# Recognition of ribosomal protein bS6 by a nanobody

A tryptophan on a helix, near a histidine and a strand bearing arginine and phenylalanine, marked this site on the small ribosomal subunit protein bS6 from Chlamydiota. Nothing was assayed: all structures and effects on binding were model predictions.

Target: MKKKTGQLYEGAYVFSVTLSEDARRKALEKVTSGITNYGGEVLKIHDQGRKKLAYTIRGAREGYYYFIYFTVAPEAIAELWREYHLNEDLLRFMTLKASAVKEVLEFATLPE

Starting nanobody: EVQLVESGGGLVQAGGSLRLSCVASGITVRYGNLAWYRQPPGNERDWVATIQGLMTAPADSVKGRFTVSRDNAKNTLYLQMNSLEPEDTATYYCWDFDNRIWGQGTLVTVSS

Backbone model:
């Protein structure tokens, strides 16, 4: 209860397929550092690799997919989204409230 | 092609209210990652509020006074502005993160 426990979220982050492996690692670190800088805690990172997933409602997107379970005060979401708007490596993101950390993710992979 | 068209700006006295509209084409507002920004005269664009799915996040400067919402049937994003202050004077823009598209803007002038 205290410290006004942060709300649990699942974040989906899609990075450009044009990023080198090193650039991708740095882009991910920028996202995770953003969460901790606003007092949050990263609980689990699922690295899904380069994929086309039917993740977004508007259809599949190709990119490097990461799903991150994290906690942060709900007030911090505004600041995180503001930072994501300025992030040139981030093709897409989605933030959802979550009830539990999933240890294994299963998403439909669209062959190409 | 993605297009965003803002409307609803005008002259209003301090303490008054306005509702801005952003009509979208080429994307579905229901599932969009969309935001309002504003550019005060002689200044940089500032983030105002974001909506994604069921979550919204206003900037601290407008929290409690501005509300972002959408009408999925009309494919339109709204910004309801209440308790307007002269500092809210700006050109207001709609922004689509996924496609990096801005609208043309609508001018709001708040007189004292």
């Amino acid at each position: 209860m205290k410290k006004k426990t942060g709300q649990l979220y699942e974040g989906a982050y899609v990075f450009s397929v044009t990023l080198s492996e090193d650039a991708r690692r740095k882009a991910l670190e920028k996202v995770t550092s953003g969460i901790t800088n606003y007092g949050g805690e990263v609980l689990k990172i699922h690295d899904q690799g380069r994929k086309k997933l039917a993740y977004t409602i508007r259809g599949a997107r190709e990119g490097y997919y990461y799903f991150i379970y994290f906690t942060v005060a709900p007030e911090a979401i505004a600041e995180l989204w503001r930072e994501y708007h300025l992030n040139e490596d981030l093709l897409r993101f989605m933030t959802l409230k979550a009830s539990a950390v999933k240890e294994v993710l299963e998403f439909a992979t669209l062959p190409e | 092609e993605v297009q965003l068209v803002e409307s609803g700006g005008g002259l209003v006295q301090a303490g008054g209210s306005l509702r801005l509209s952003c009509v979208a084409s080429g994307i579905t507002v229901r599932y969009g990652n969309l935001a309002w920004y504003r550019q005060p005269p002689g200044n940089e664009r500032d983030w105002v509020a974001t909506i994604q799915g069921l979550m919204t996040a206003p900037a601290d400067s407008v929290k409690g006074r501005f509300t972002v919402s959408r009408d999925n049937a009309k494919n339109t994003l709204y910004l309801q502005m209440n308790s307007l202050e002269p500092e809210d004077t700006a050109t207001y823009y709609c922004w689509d993160f996924d496609n990096r598209i801005w609208g043309q803007g609508t001018l709001v002038t708040v007189s004292s």

Numbering is sequential along each chain, not an antibody scheme. Mutations were made in the nanobody, and each design was built on and compared with the incumbent, the best so far. Initially, CDR2 lay against the target's helical W81, while CDR3 met the target's H85, R92 and F93.

Design 1. With M to N at position 55 and R to M at position 100, predicted affinity decreased. No reliable pose emerged. The binder's M55 had nestled among target Y9, I77, W81 and T95, a largely nonpolar patch probably ill suited to asparagine. Its R100 had hydrogen-bonded to the backbone of target N87 and L90, which a methionine side chain cannot do.

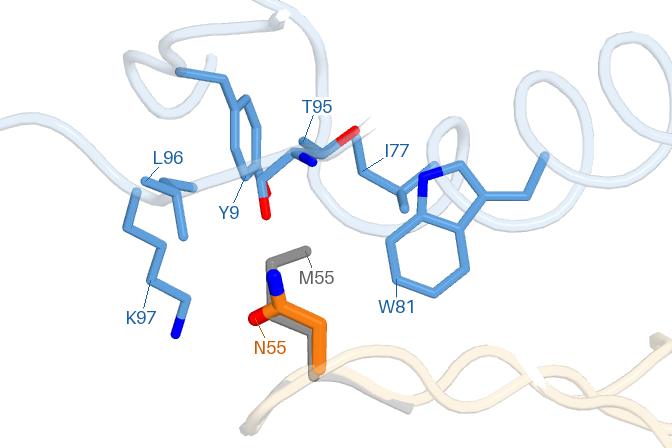
M to N at position 55, overlaid on the incumbent's pose near target Y9, I77, W81 and T95, with the old side chain gray, the new orange and the target blue. These views use one predicted model apiece and draw its polar contacts as dashes; only those that persist from model to model count as bonds in the text.

Design 2. A to Q at position 35, F to V at position 97 and D to K at position 98 gave a far poorer predicted binder. Its placement was uncertain. The binder's A35 had only grazed target H85, but F97 had packed against target H85, L90, R92 and F93. Lysine also put a positive charge where D98 had formed a salt bridge with target R92, plausibly causing repulsion.

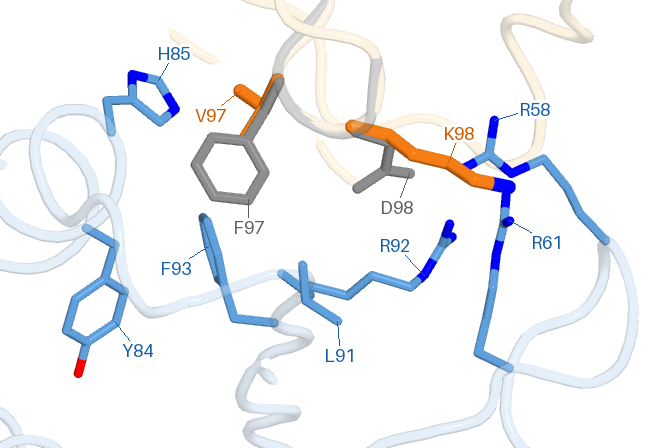
F to V at position 97 and D to K at position 98, overlaid on the incumbent's pose near target H85, R92 and F93.

Design 3. Y to L at position 31, T to Y at position 50 and F to I at position 97 decreased predicted affinity. The complex was left unresolved. The binder's Y31 had lacked a steady partner, whereas T50 had fitted against target W81 and H85, where tyrosine may be too bulky. Isoleucine kept position 97 hydrophobic but lacked the flat ring.

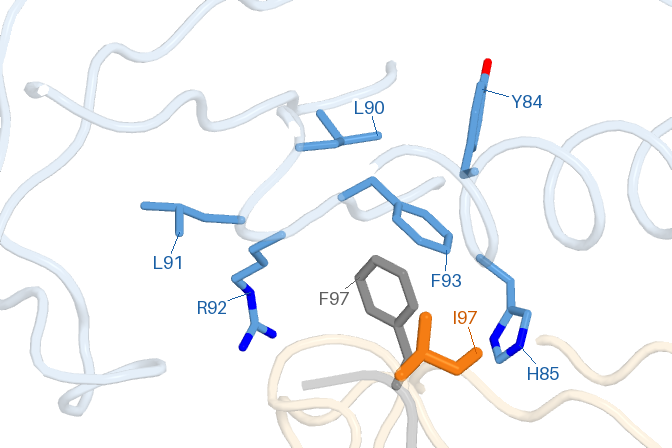
F to I at position 97, with target H85, L90, R92 and F93.

Design 4. P to Y at position 58 made a better predicted binder, the new incumbent. Both side chains merely brushed target A78, so direct contact did not explain the gain. Elsewhere, the binder's D60 no longer lay close to target E79, which may have eased repulsion between the acids.

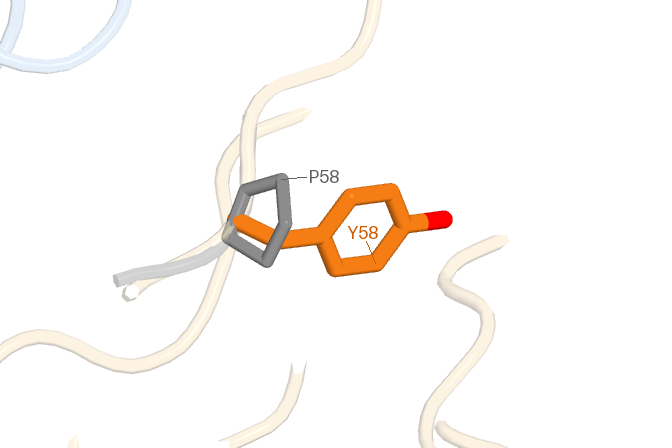
P to Y at position 58, with no target residue near enough to draw.

Design 5. After Y to F at position 31 and Y to F at position 58, predicted affinity increased, and both were kept. The binder's F31 skimmed target Y55 as well as R92, while its F58 still only grazed target A78. Such faint contacts offered little explanation.

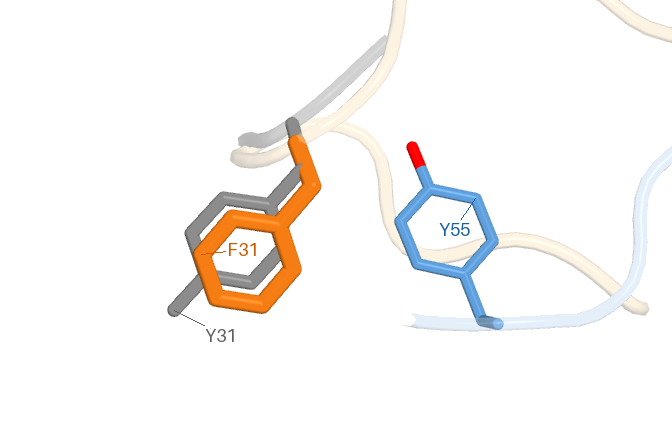
Y to F at position 31, with target Y55.

Design 6. F to L at position 31 and D to V at position 98 sharply decreased predicted affinity. No pose could be trusted. The binder's F31 had been peripheral, but D98 had rested on target I57 and paired with target R92. Losing that salt bridge seemed the likelier cause.

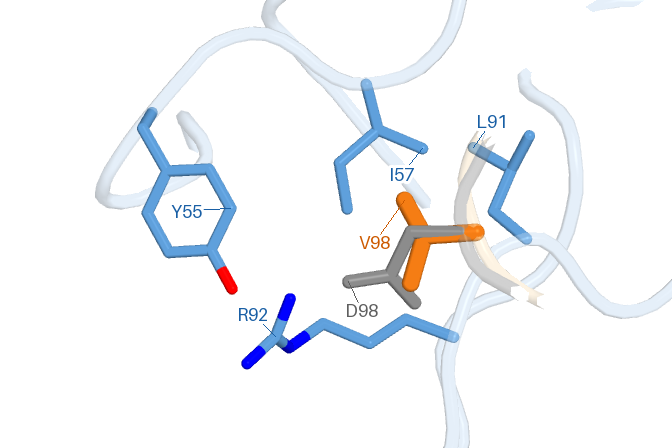
D to V at position 98, overlaid on the incumbent's pose near target I57 and R92.

Design 7. T to D at position 28 and N to T at position 33 increased predicted affinity and were carried forward. Position 28 remained without a steady contact, and position 33 still packed on target F93. The hydrogen bond to target H85 passed from the binder's Y37 to its T50, and its M55 lost touch with target L96. The interface may have settled differently, but neither mutation could be credited alone.

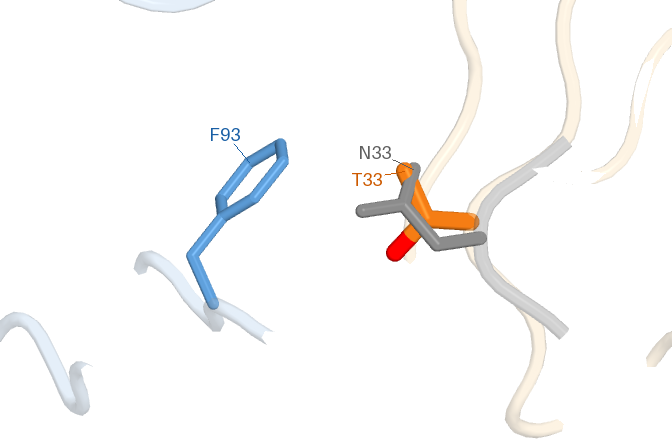
N to T at position 33, with target F93.

Design 8. T to N at position 33 and F to S at position 97 yielded a much poorer predicted binder. It had no dependable pose. Asparagine had already served against target F93 in earlier incumbents, so suspicion fell mainly on the small, polar serine, which could hardly replace a ring packed against four-sided surroundings of aromatic and aliphatic groups.

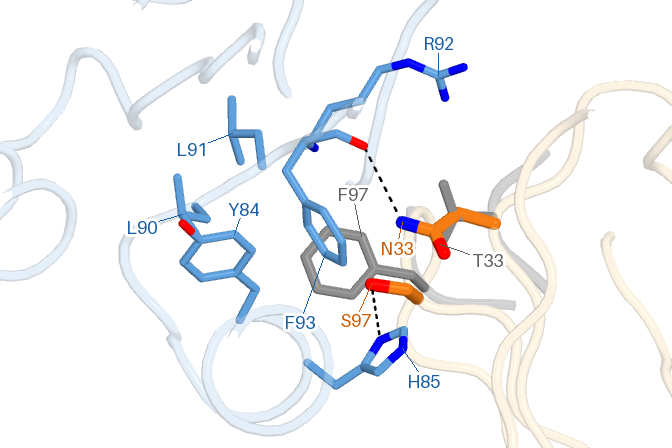
F to S at position 97 and T to N at position 33, with target H85, L90, R92 and F93.

Design 9. Predicted affinity decreased steeply with F to A at position 97 and D to E at position 98. The binding mode was undefined. Alanine removed the ring packed on target H85, L90, R92 and F93. Glutamate kept the charge but lengthened a side chain that had hydrogen-bonded to target Y55 and paired with target R92.

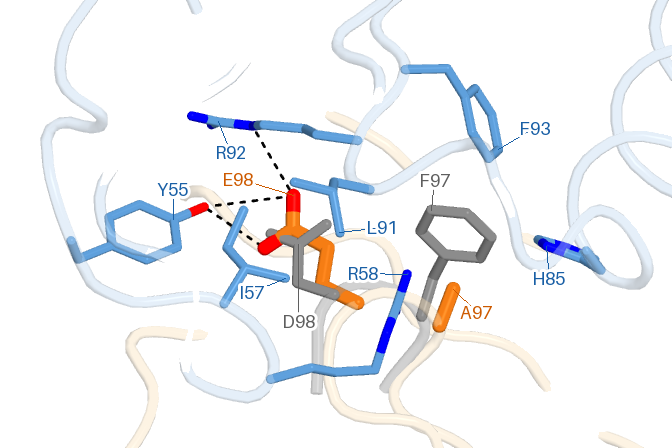
D to E at position 98 and F to A at position 97, with target Y55, H85, R92 and F93.

Design 10. T to V at position 50 and T to S at position 56 produced a far poorer predicted binder. The model could not place it confidently. Valine resembles threonine in shape but lacks the hydroxyl, so it presumably forfeited the hydrogen bond to target H85. The binder's T56 had only brushed target W81.

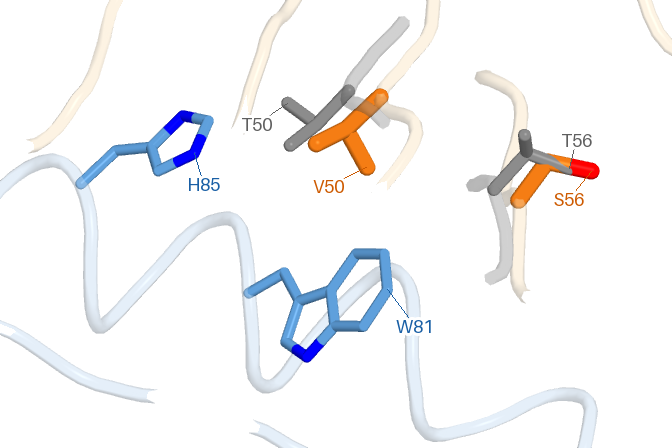
T to V at position 50 and T to S at position 56, with target W81 and H85.

Design 11. With F to W at position 31 and R to L at position 100, predicted affinity decreased greatly. No convincing complex formed. The binder's F31 had made a backbone hydrogen bond to target R92, which a larger ring might disturb. Leucine removed a like charge near target R58, but also the arginine's means of bonding to the backbone of target N87 and L90.

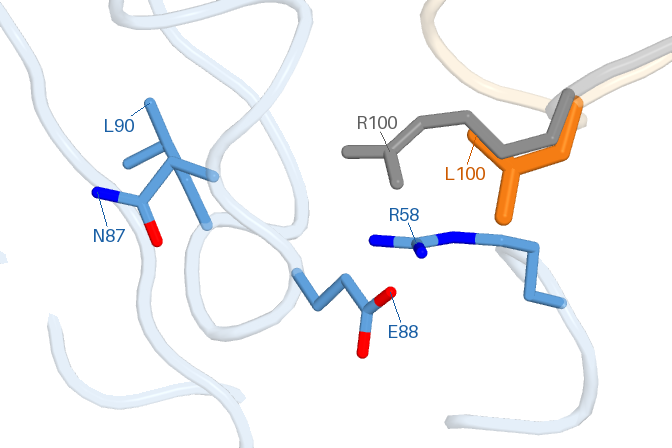
R to L at position 100, overlaid on the incumbent's pose near target R58, N87 and L90.

Design 12. M to V at position 55, D to M at position 98 and R to D at position 100 gave a much poorer predicted binder. Its orientation was uncertain. Valine was probably too short for the patch around target I77 and W81, methionine could not pair with target R92, and aspartate could not donate hydrogen bonds to the target backbone.

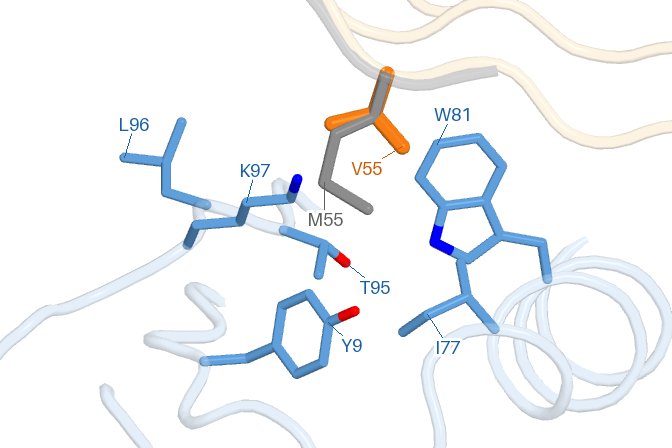
M to V at position 55, overlaid on the incumbent's pose near target Y9, I77, W81 and T95.

Design 13. T to W at position 33 and D to E at position 98 caused a large decrease in predicted affinity. No pose stood out. The acid facing target R92 was preserved, though longer, while tryptophan may have crowded the space where threonine had met target F93.

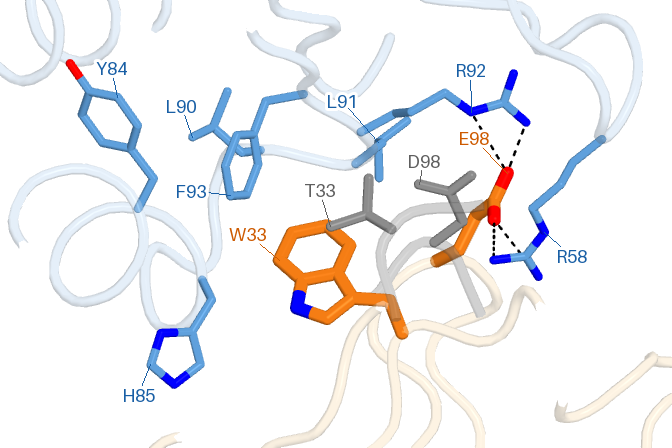
D to E at position 98 and T to W at position 33, with target R58, R92 and F93.

Design 14. F to D at position 58 and D to P at position 98 made a far poorer predicted binder. Its pose was unreliable. Position 58 had scarcely reached target A78. Proline, however, removed the carboxylate that engaged target Y55 and R92, and may have distorted CDR3.

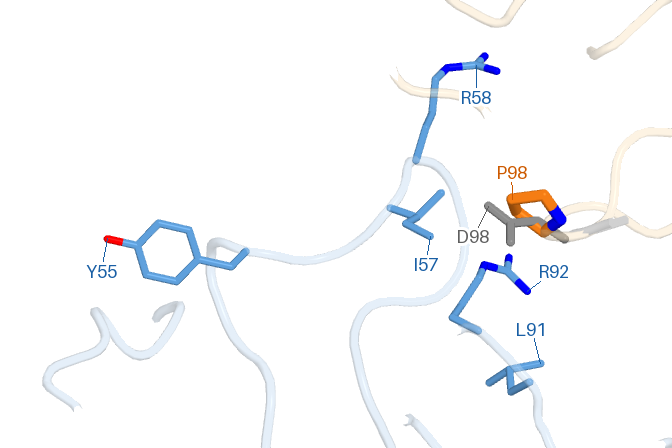
D to P at position 98, with target Y55, I57 and R92.

Design 15. Following T to R at position 50 and R to Q at position 100, predicted affinity decreased markedly. The model found no firm placement. Arginine was probably too long for the space beside target W81 and H85. Glutamine can donate hydrogen bonds, but may have fallen short of the backbone of target N87 and L90.

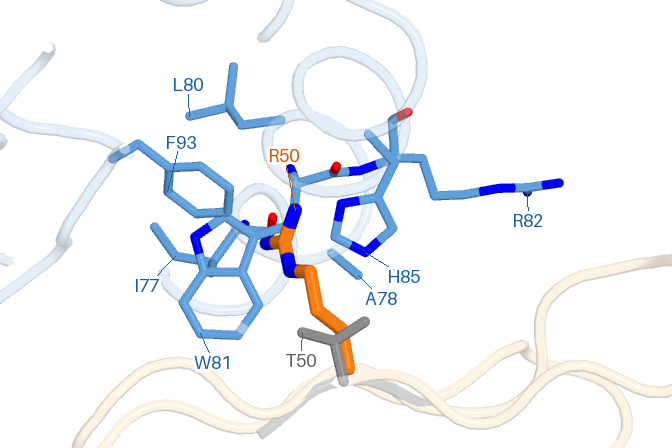
T to R at position 50, overlaid on the incumbent's pose near target W81 and H85.

Design 16. D to I at position 28, F to Y at position 31 and Q to Y at position 52 gave a much poorer predicted binder. It lacked a credible pose. Position 28 had no steady contact, and tyrosine had occupied position 31 before. The binder's Q52 seemed the greater loss, having packed on target W81, F93 and M94 and hydrogen-bonded to the backbone of target F93 and T95.

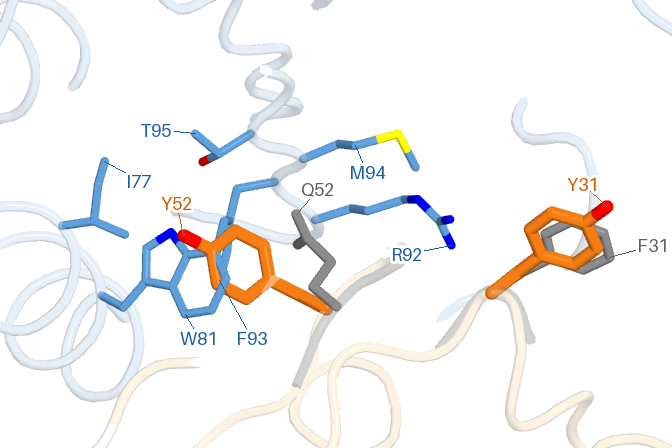
Q to Y at position 52 and F to Y at position 31, overlaid on the incumbent's pose near target W81, R92, F93 and T95.

Design 17. With F to Y at position 31, L to G at position 54 and D to E at position 98, predicted affinity increased, and all were kept. The binder's Y31 packed on target I57 in place of the backbone bond to target R92, while position 54 still had no steady partner. E98 gave up target Y55 and I57 but formed salt bridges with both target R58 and R92. The binder's D96 also paired with target R58, which its R100 no longer approached. Better charge matching plausibly helped, suggesting that the accompanying mutations had hurt designs 9 and 13, though glutamate was never tested alone.

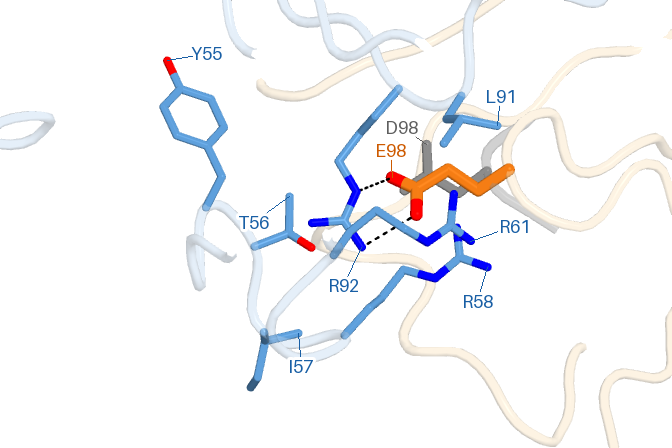
D to E at position 98, with target Y55, I57, R58 and R92.

Design 17 was the best overall, a far better predicted binder than the start, with a moderately confident interface. It differed from the start by D28, T33, G54, F58 and E98. Its D60 again lay near target E79.

Final nanobody: EVQLVESGGGLVQAGGSLRLSCVASGIDVRYGTLAWYRQPPGNERDWVATIQGGMTAFADSVKGRFTVSRDNAKNTLYLQMNSLEPEDTATYYCWDFENRIWGQGTLVTVSS

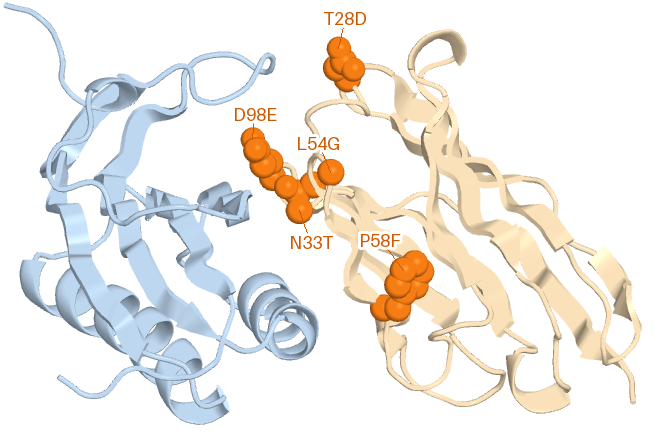
The final complex, with the target pale blue, the binder pale orange and side chains differing from the start as orange spheres.

Although most mutations were tested in combination, the predictions favored a consistent arrangement. Around target W81, they favored methionine at binder position 55, a backbone-bonding glutamine at 52 and a small hydroxyl-bearing threonine at 50, which also reached target H85. Against target F93, they favored a compact residue at 33 and phenylalanine at 97. Target R58 and R92 were best met by acids at 96 and 98, and the backbone of target N87 and L90 by arginine at 100. They disfavored smaller, nonaromatic residues at 97, bulk at 33, 50 or 52, shorter side chains at 55, loss of the acid at 98 and replacement of the arginine at 100.